# Reviewing a nanobody interface with phospholipase D

The target is a phospholipase D from Pseudomonadota, and the sequence shown may be one domain of it.

Target sequence: MIRIIGLAAALSVSCAAQAAPGVEVGFSPEGSARALVLQVIGEARRSIQVLAYAFQAQDVTEALVAAQRRGVEVRVVVDKDRNTGKASRAAMDFAVRNGVALRTNARFHLHHDKTIIVDVSTVQTGSFNFAPSAETKNSENVVVIREMPEVAARFLSHWQSRWSGGVPYRGQ

Starting nanobody (VHH): QLQLVESGGGLVQAGGSMRLSCAASGSILNTFMGWHRQAPGKQRELVAAILNEFTYYDDSVKGRFTISRDNTKNTVYLQMNSLKVEDTAVYYCARLRDDGSAKFYWGQGTQVTVSS

Here is the predicted structure of the unmutated complex.
Amino acid sequence: MIRIIGLAAALSVSCAAQAAPGVEVGFSPEGSARALVLQVIGEARRSIQVLAYAFQAQDVTEALVAAQRRGVEVRVVVDKDRNTGKASRAAMDFAVRNGVALRTNARFHLHHDKTIIVDVSTVQTGSFNFAPSAETKNSENVVVIREMPEVAARFLSHWQSRWSGGVPYRGQ
Amino acid sequence: QLQLVESGGGLVQAGGSMRLSCAASGSILNTFMGWHRQAPGKQRELVAAILNEFTYYDDSVKGRFTISRDNTKNTVYLQMNSLKVEDTAVYYCARLRDDGSAKFYWGQGTQVTVSS
């Protein structure tokens, strides 16, 4: 017995409103830098690209994995030599095991960027390494440039050049 | 000397479709390519962009316009469906310069006119 009863209405899906263009700032150790970094990752709908020096912070890594699990395409490039220690390997192994594409880059004296690009339109940058000391101990600044796709394009072109020169990280 | 040559514009009725092409004189691989438009009396605005597999669309064109590229022909396309009178503009192909500047190379533009 089959169903002719596909009460299939054509579904008009209303789009969610985009956030307004703007600039936000946050600081450590006061907590607002960490909050903005996590907020920007949490808002991602389509894509995240990360440029990192130290890549160690568990909360940041968990947020990136949560985005991957939501279907956001997450790609990370980090400094090779800064991330050979146990905290970094734990963070990178966790990310890779959960589907985050990650590469190390050794083509520069330091791969010293600290940048997140979201949805080809929003950029977080500043002094904040993705490490616990940047969250709670160091003096840090974070700038988020929201919904400015021409600015995001400049950062994305930069990211692409560092990603292309990176080596895939497989983990343990 | 990089050249960008747009084609495919013209007159179309509202609700119709049109495809723009932008042929570049050099490789477009790993480059940020975009379509901007400028309506009479308005500022030029980015409507769609592509860098490899990454795409951007302005809210006003999401779901109606699709940007794509063919790396072997060094060509970027803009498929425009469900056209509205408000889409009437000169459409420019743009390529972000790779010299560290914030500047674009621009094409000459192609007119798109949507009649009601």

The site centres on the target's helical stretch from P149 to Q160, where nonpolar A153 and L156 lie among charged E150 and R154. Target loops add R46, D119 and V120, and strands add Q49, E73 and R75.

Numbering is sequential along each chain and follows no antibody scheme. Structures and binding outcomes alike are predictions from a computed interface, not measurements. Each trial makes one binder substitution in the running best, initially the starting nanobody.

## 1. E53->D

In CDR2, E53 forms a salt bridge with target R75 but lies near the like charge of target E73. With aspartate, the modelled interface improves greatly, and this becomes the running best.

D53 keeps the salt bridge and no longer sits close to E73, so the shorter side chain probably relieves repulsion. Other shifts may contribute: binder L46 and F54 now touch target V120, although binder N52 loses its hydrogen bond to target Q160.

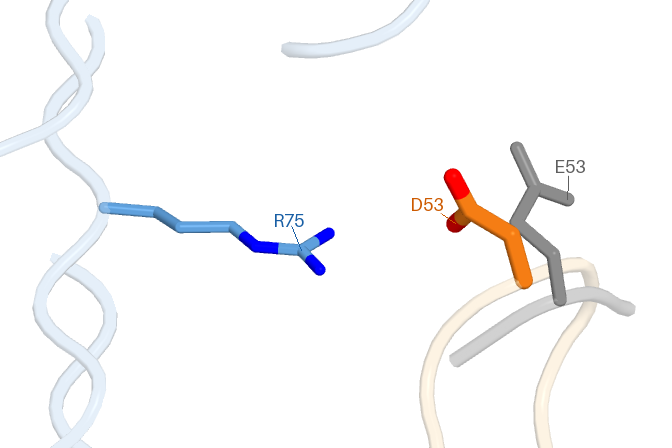
E53->D near target R75, with the old side chain in gray laid onto the new pose, the new one in orange and the target in blue. These views use one predicted model apiece and draw its polar contacts as dashes; only those that persist from model to model count as bonds in the text.

## 2. L96->W

L96 in CDR3 rests against target A153 and R154. Tryptophan is predicted to diminish binding sharply.

W96 keeps these partners and reaches target S157, but binder D53 and D59 lose their salt bridges to target R75 and R46. Accommodating the large ring may disturb distant contacts.

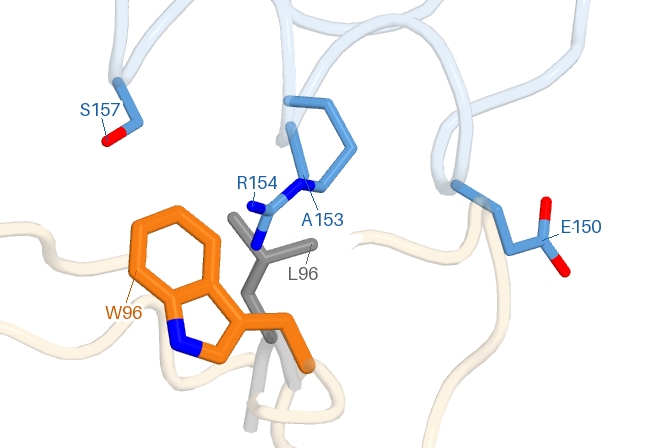
L96->W beside target E150, A153, R154 and S157.

## 3. L51->R

The CDR2 residue L51 contacts target L156 and Q160. Predicted affinity is much lower with arginine.

The variant cannot be placed reliably, so its contacts are unknown. A long, charged side chain plausibly suits the target's leucine poorly.

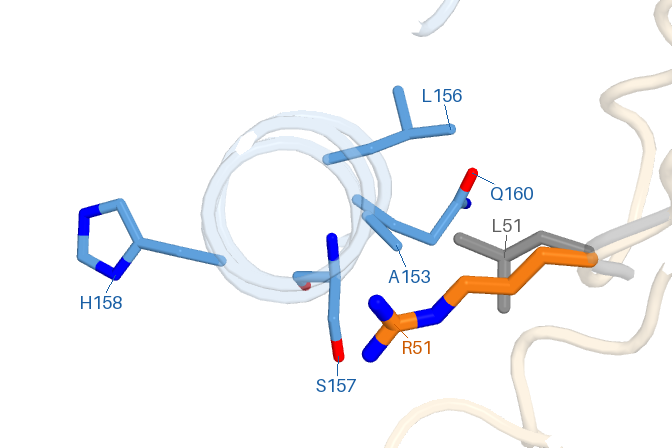
L51->R laid onto the earlier pose, near target L156, S157 and Q160.

## 4. N52->Q

N52 in CDR2 lies against target Q160. Lengthening it to glutamine leaves predicted binding about the same, and N52 stays.

Q52 touches the same partner, suggesting room for either amide.

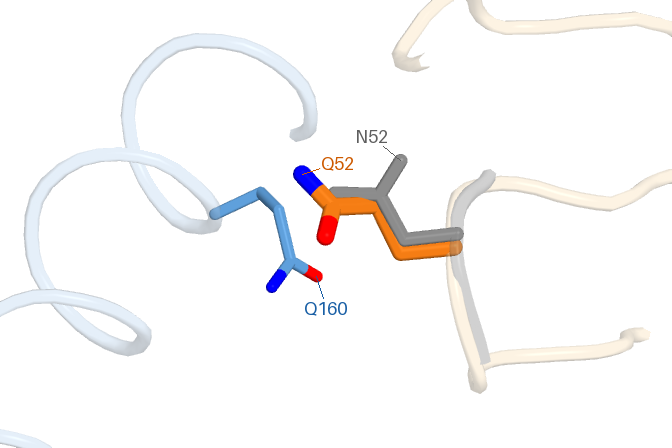
N52->Q beside target Q160.

## 5. F32->L

From CDR1, F32 covers target V120, A153 and L156. The modelled interface deteriorates markedly with leucine.

L32 still meets A153 and L156 but misses V120. The smaller side chain apparently cannot span this nonpolar patch.

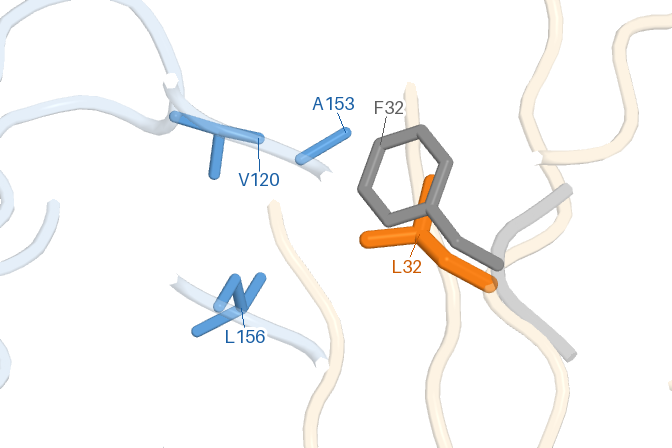
F32->L with target V120, A153 and L156.

## 6. L96->V

Valine shortens the CDR3 leucine that touches target A153 and R154. Predicted affinity is far lower.

V96 retains those contacts, but backbone hydrogen bonds disappear between binder R97 and S101 and target R154, and between binder F104 and target E150. Branching close to the backbone may reshape the loop.

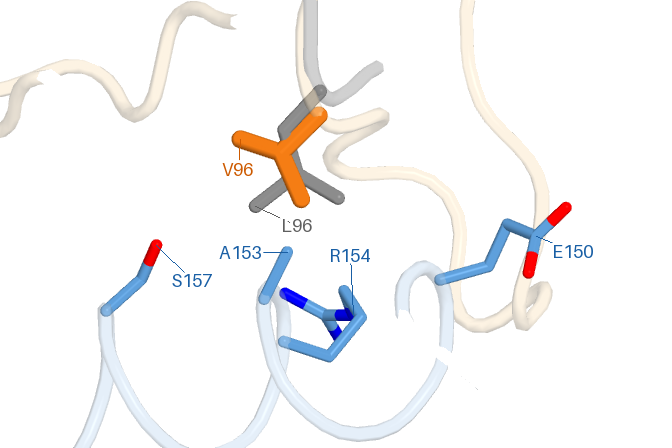
L96->V among target E150, A153, R154 and S157.

## 7. A102->H

A102 sets its methyl group against target V151 from CDR3. Histidine is predicted to diminish binding severely.

No dependable arrangement of the complex emerges. The ring may be too bulky for this space.

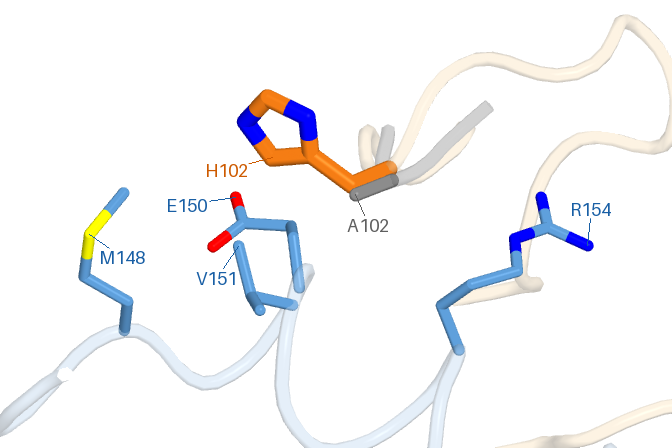
A102->H near target M148, E150, V151 and R154.

## 8. Y56->R

In CDR2, Y56 lies across target R46, D119 and V120. With arginine, the modelled interface deteriorates greatly.

The new binding geometry is uncertain. Losing the aromatic surface and bringing positive charge toward target R46 are both possible causes.

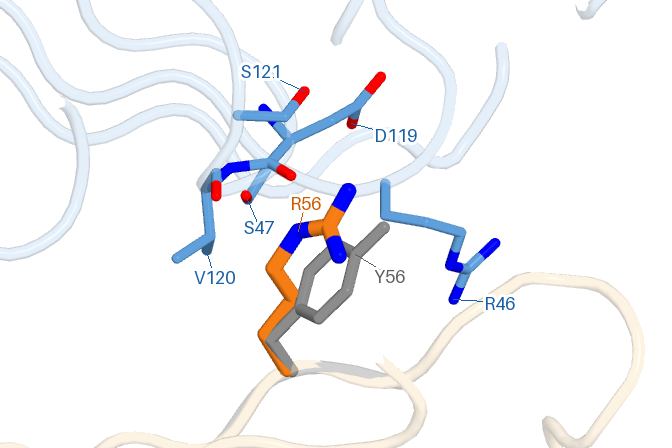
Y56->R laid onto the earlier pose, near target R46, D119 and V120.

## 9. S101->T

S101 in CDR3 has a backbone hydrogen bond with target R154. Predicted affinity is essentially unchanged with threonine, and the running best keeps serine.

T101 only grazes R154. Neighbouring CDR3 contacts may be enough to hold that arginine.

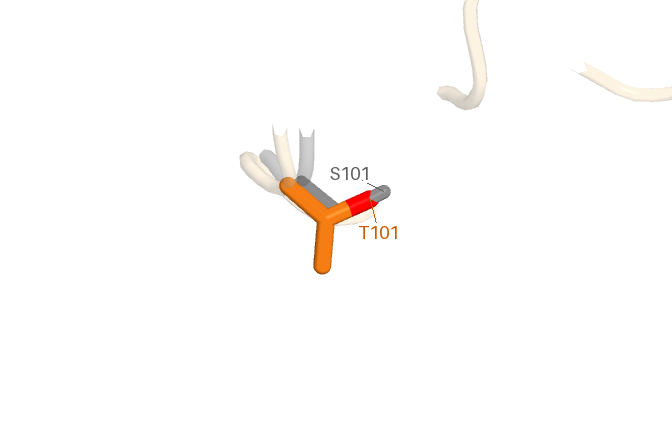
S101->T, with no target residue close enough to draw.

## 10. Y57->L

Y57 in CDR2 makes only glancing contact with target R46. Leucine is predicted to boost binding, and it joins D53 in the running best.

L57 forms a backbone hydrogen bond with R46, while binder D53 and D59 lose their salt bridges to target R75 and R46. The smaller residue may let the backbone settle closer, though the contacts do not explain why this exchange is favorable.

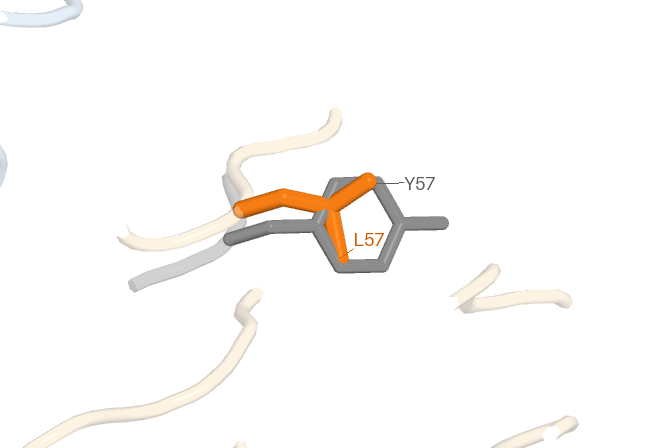
Y57->L, with no target residue near enough to show.

## 11. F32->R

Arginine replaces the CDR1 ring that spans target V120, A153 and L156. The result is a much lower predicted affinity.

The model gives no trustworthy placement. Burying a charge against this nonpolar patch is likely to be costly.

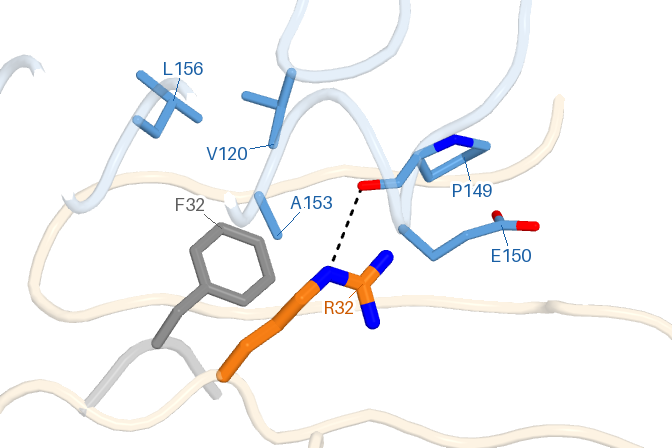
F32->R near target V120, E150, A153 and L156.

## 12. F32->W

This substitution puts a larger aromatic where F32 meets target V120, A153 and L156. The modelled interface deteriorates substantially.

W32 keeps V120 and A153 but loses L156. Binder F104 also loses its backbone hydrogen bond to target E150, although binder D59 regains its salt bridge to target R46. Taken with leucine and arginine, this suggests that the patch needs phenylalanine's particular shape as well as its nonpolar character.

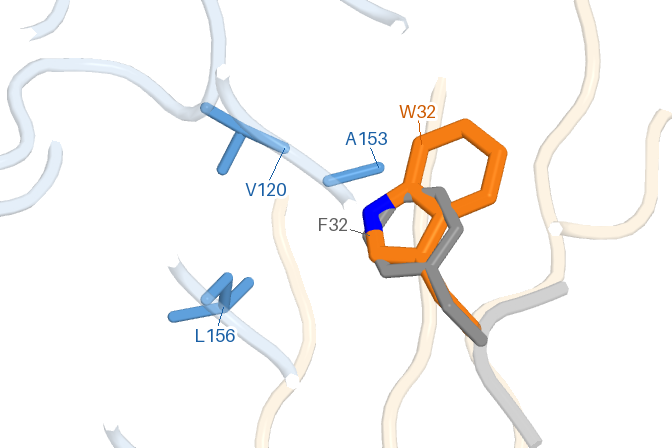
F32->W with target V120, A153 and L156.

## 13. R97->K

R97 in CDR3 engages target R154 through a backbone hydrogen bond. Lysine makes little difference to predicted binding, so R97 stays.

K97 preserves the bond, which probably depends little on which basic side chain is present.

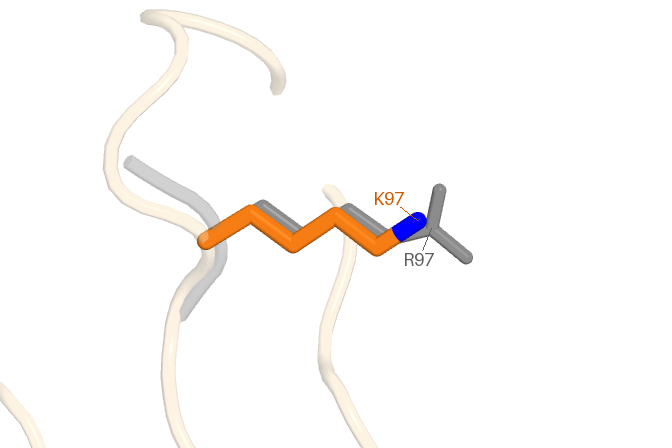
R97->K, with no target residue within drawing range.

## 14. S101->D

Aspartate adds negative charge at S101, whose backbone hydrogen bond links CDR3 to target R154. Predicted affinity is lower.

D101 keeps that bond but gains no salt bridge. The contacts leave the decline unexplained, though partly burying an unpaired charge could contribute.

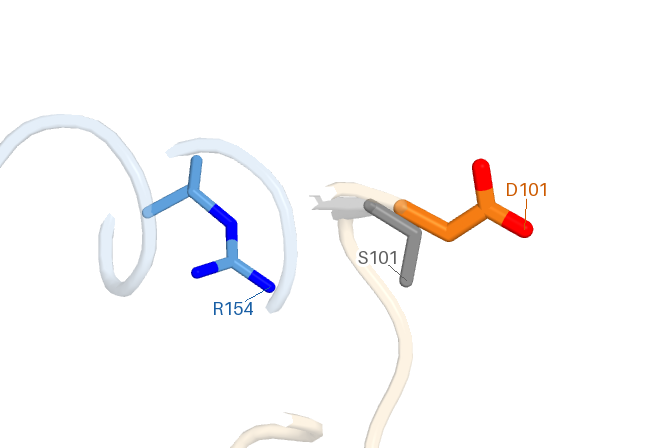
S101->D beside target R154.

## 15. A102->L

Leucine enlarges the CDR3 alanine that touches target V151. It is predicted to diminish binding strongly.

L102 reaches both E150 and V151 on the target, but binder F104 loses its contact with target P149 and its backbone hydrogen bond to E150. As with histidine, bulk seems the likely problem.

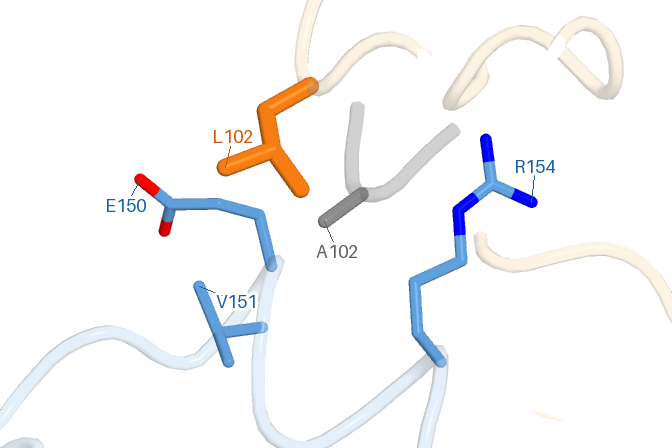
A102->L beside target E150, V151 and R154.

## 16. F104->K

F104 in CDR3 lies against target P149, E150 and A153, with a backbone hydrogen bond to E150. With lysine, the modelled interface deteriorates sharply.

K104 forms a salt bridge with E150, but the nanobody shifts and its F32 leaves target V120 and L156. The charge pair apparently cannot make up for the lost nonpolar packing.

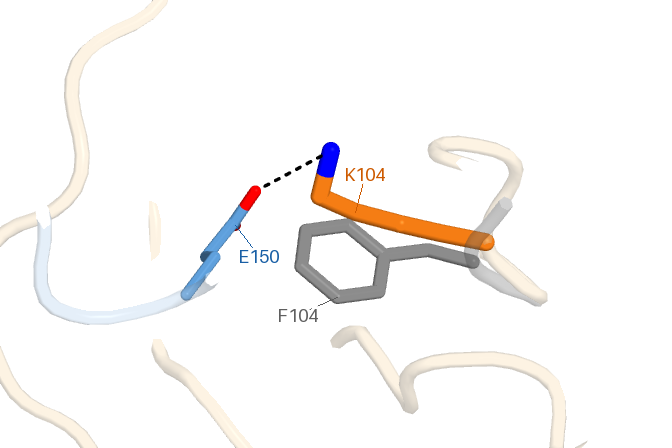
F104->K near target E150, with the old binder laid onto the new pose.

## 17. D58->S

D58 in CDR2 only brushes target R45 and R46. Predicted affinity is far lower with serine.

The complex is too uncertain to assign contacts. The aspartate may attract those arginines at a distance or support the binder's own loop, but its light contact alone does not explain the effect.

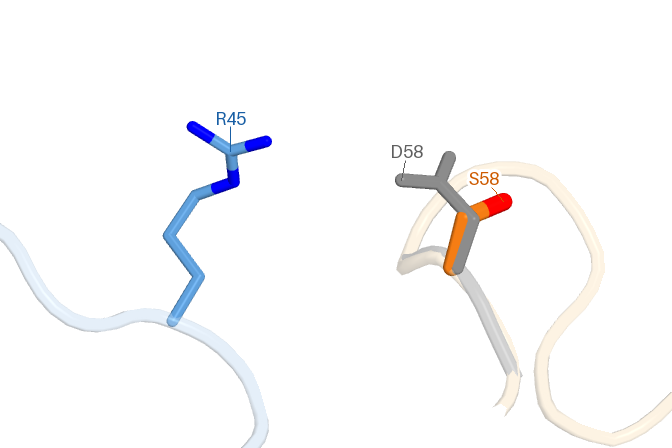
D58->S laid onto the earlier pose, near target R45.

## The final design and what the target favors

The best design overall carries E53->D and Y57->L. Its interface is modelled with confidence, and its predicted affinity is much higher than that of the starting nanobody.

Final sequence: QLQLVESGGGLVQAGGSMRLSCAASGSILNTFMGWHRQAPGKQRELVAAILNDFTYLDDSVKGRFTISRDNTKNTVYLQMNSLKVEDTAVYYCARLRDDGSAKFYWGQGTQVTVSS

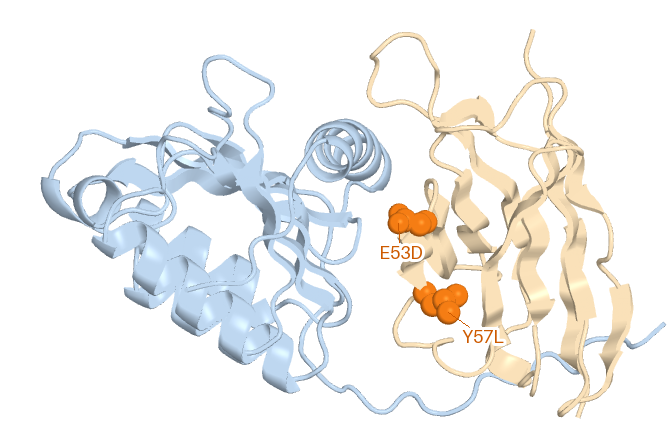
The final complex, with the target in pale blue, the binder in pale orange and the substituted side chains D53 and L57 as orange spheres.

The predictions favor a closely fitted nonpolar core. Binder position 32 needs phenylalanine across target V120, A153 and L156, supported by leucine at 51 and aromatic rings at 56 and 104. Binder L46 and F54 also touch this patch but remain untested.

In CDR3, the predictions favor leucine at 96 and a small alanine at 102, which appear to preserve backbone hydrogen bonds with target E150 and R154. In CDR2, they favor a short acid at 53, leucine at 57 and aspartate at 58. Conservative substitutions at binder positions 52, 97 and 101 are tolerated without clear gain.

The predictions argue against positive charges in the nonpolar core, resizing binder residues 32 or 96, bulk at 102 and an acid at 101. A new contact or salt bridge is best judged alongside whatever the rest of the modelled interface gives up.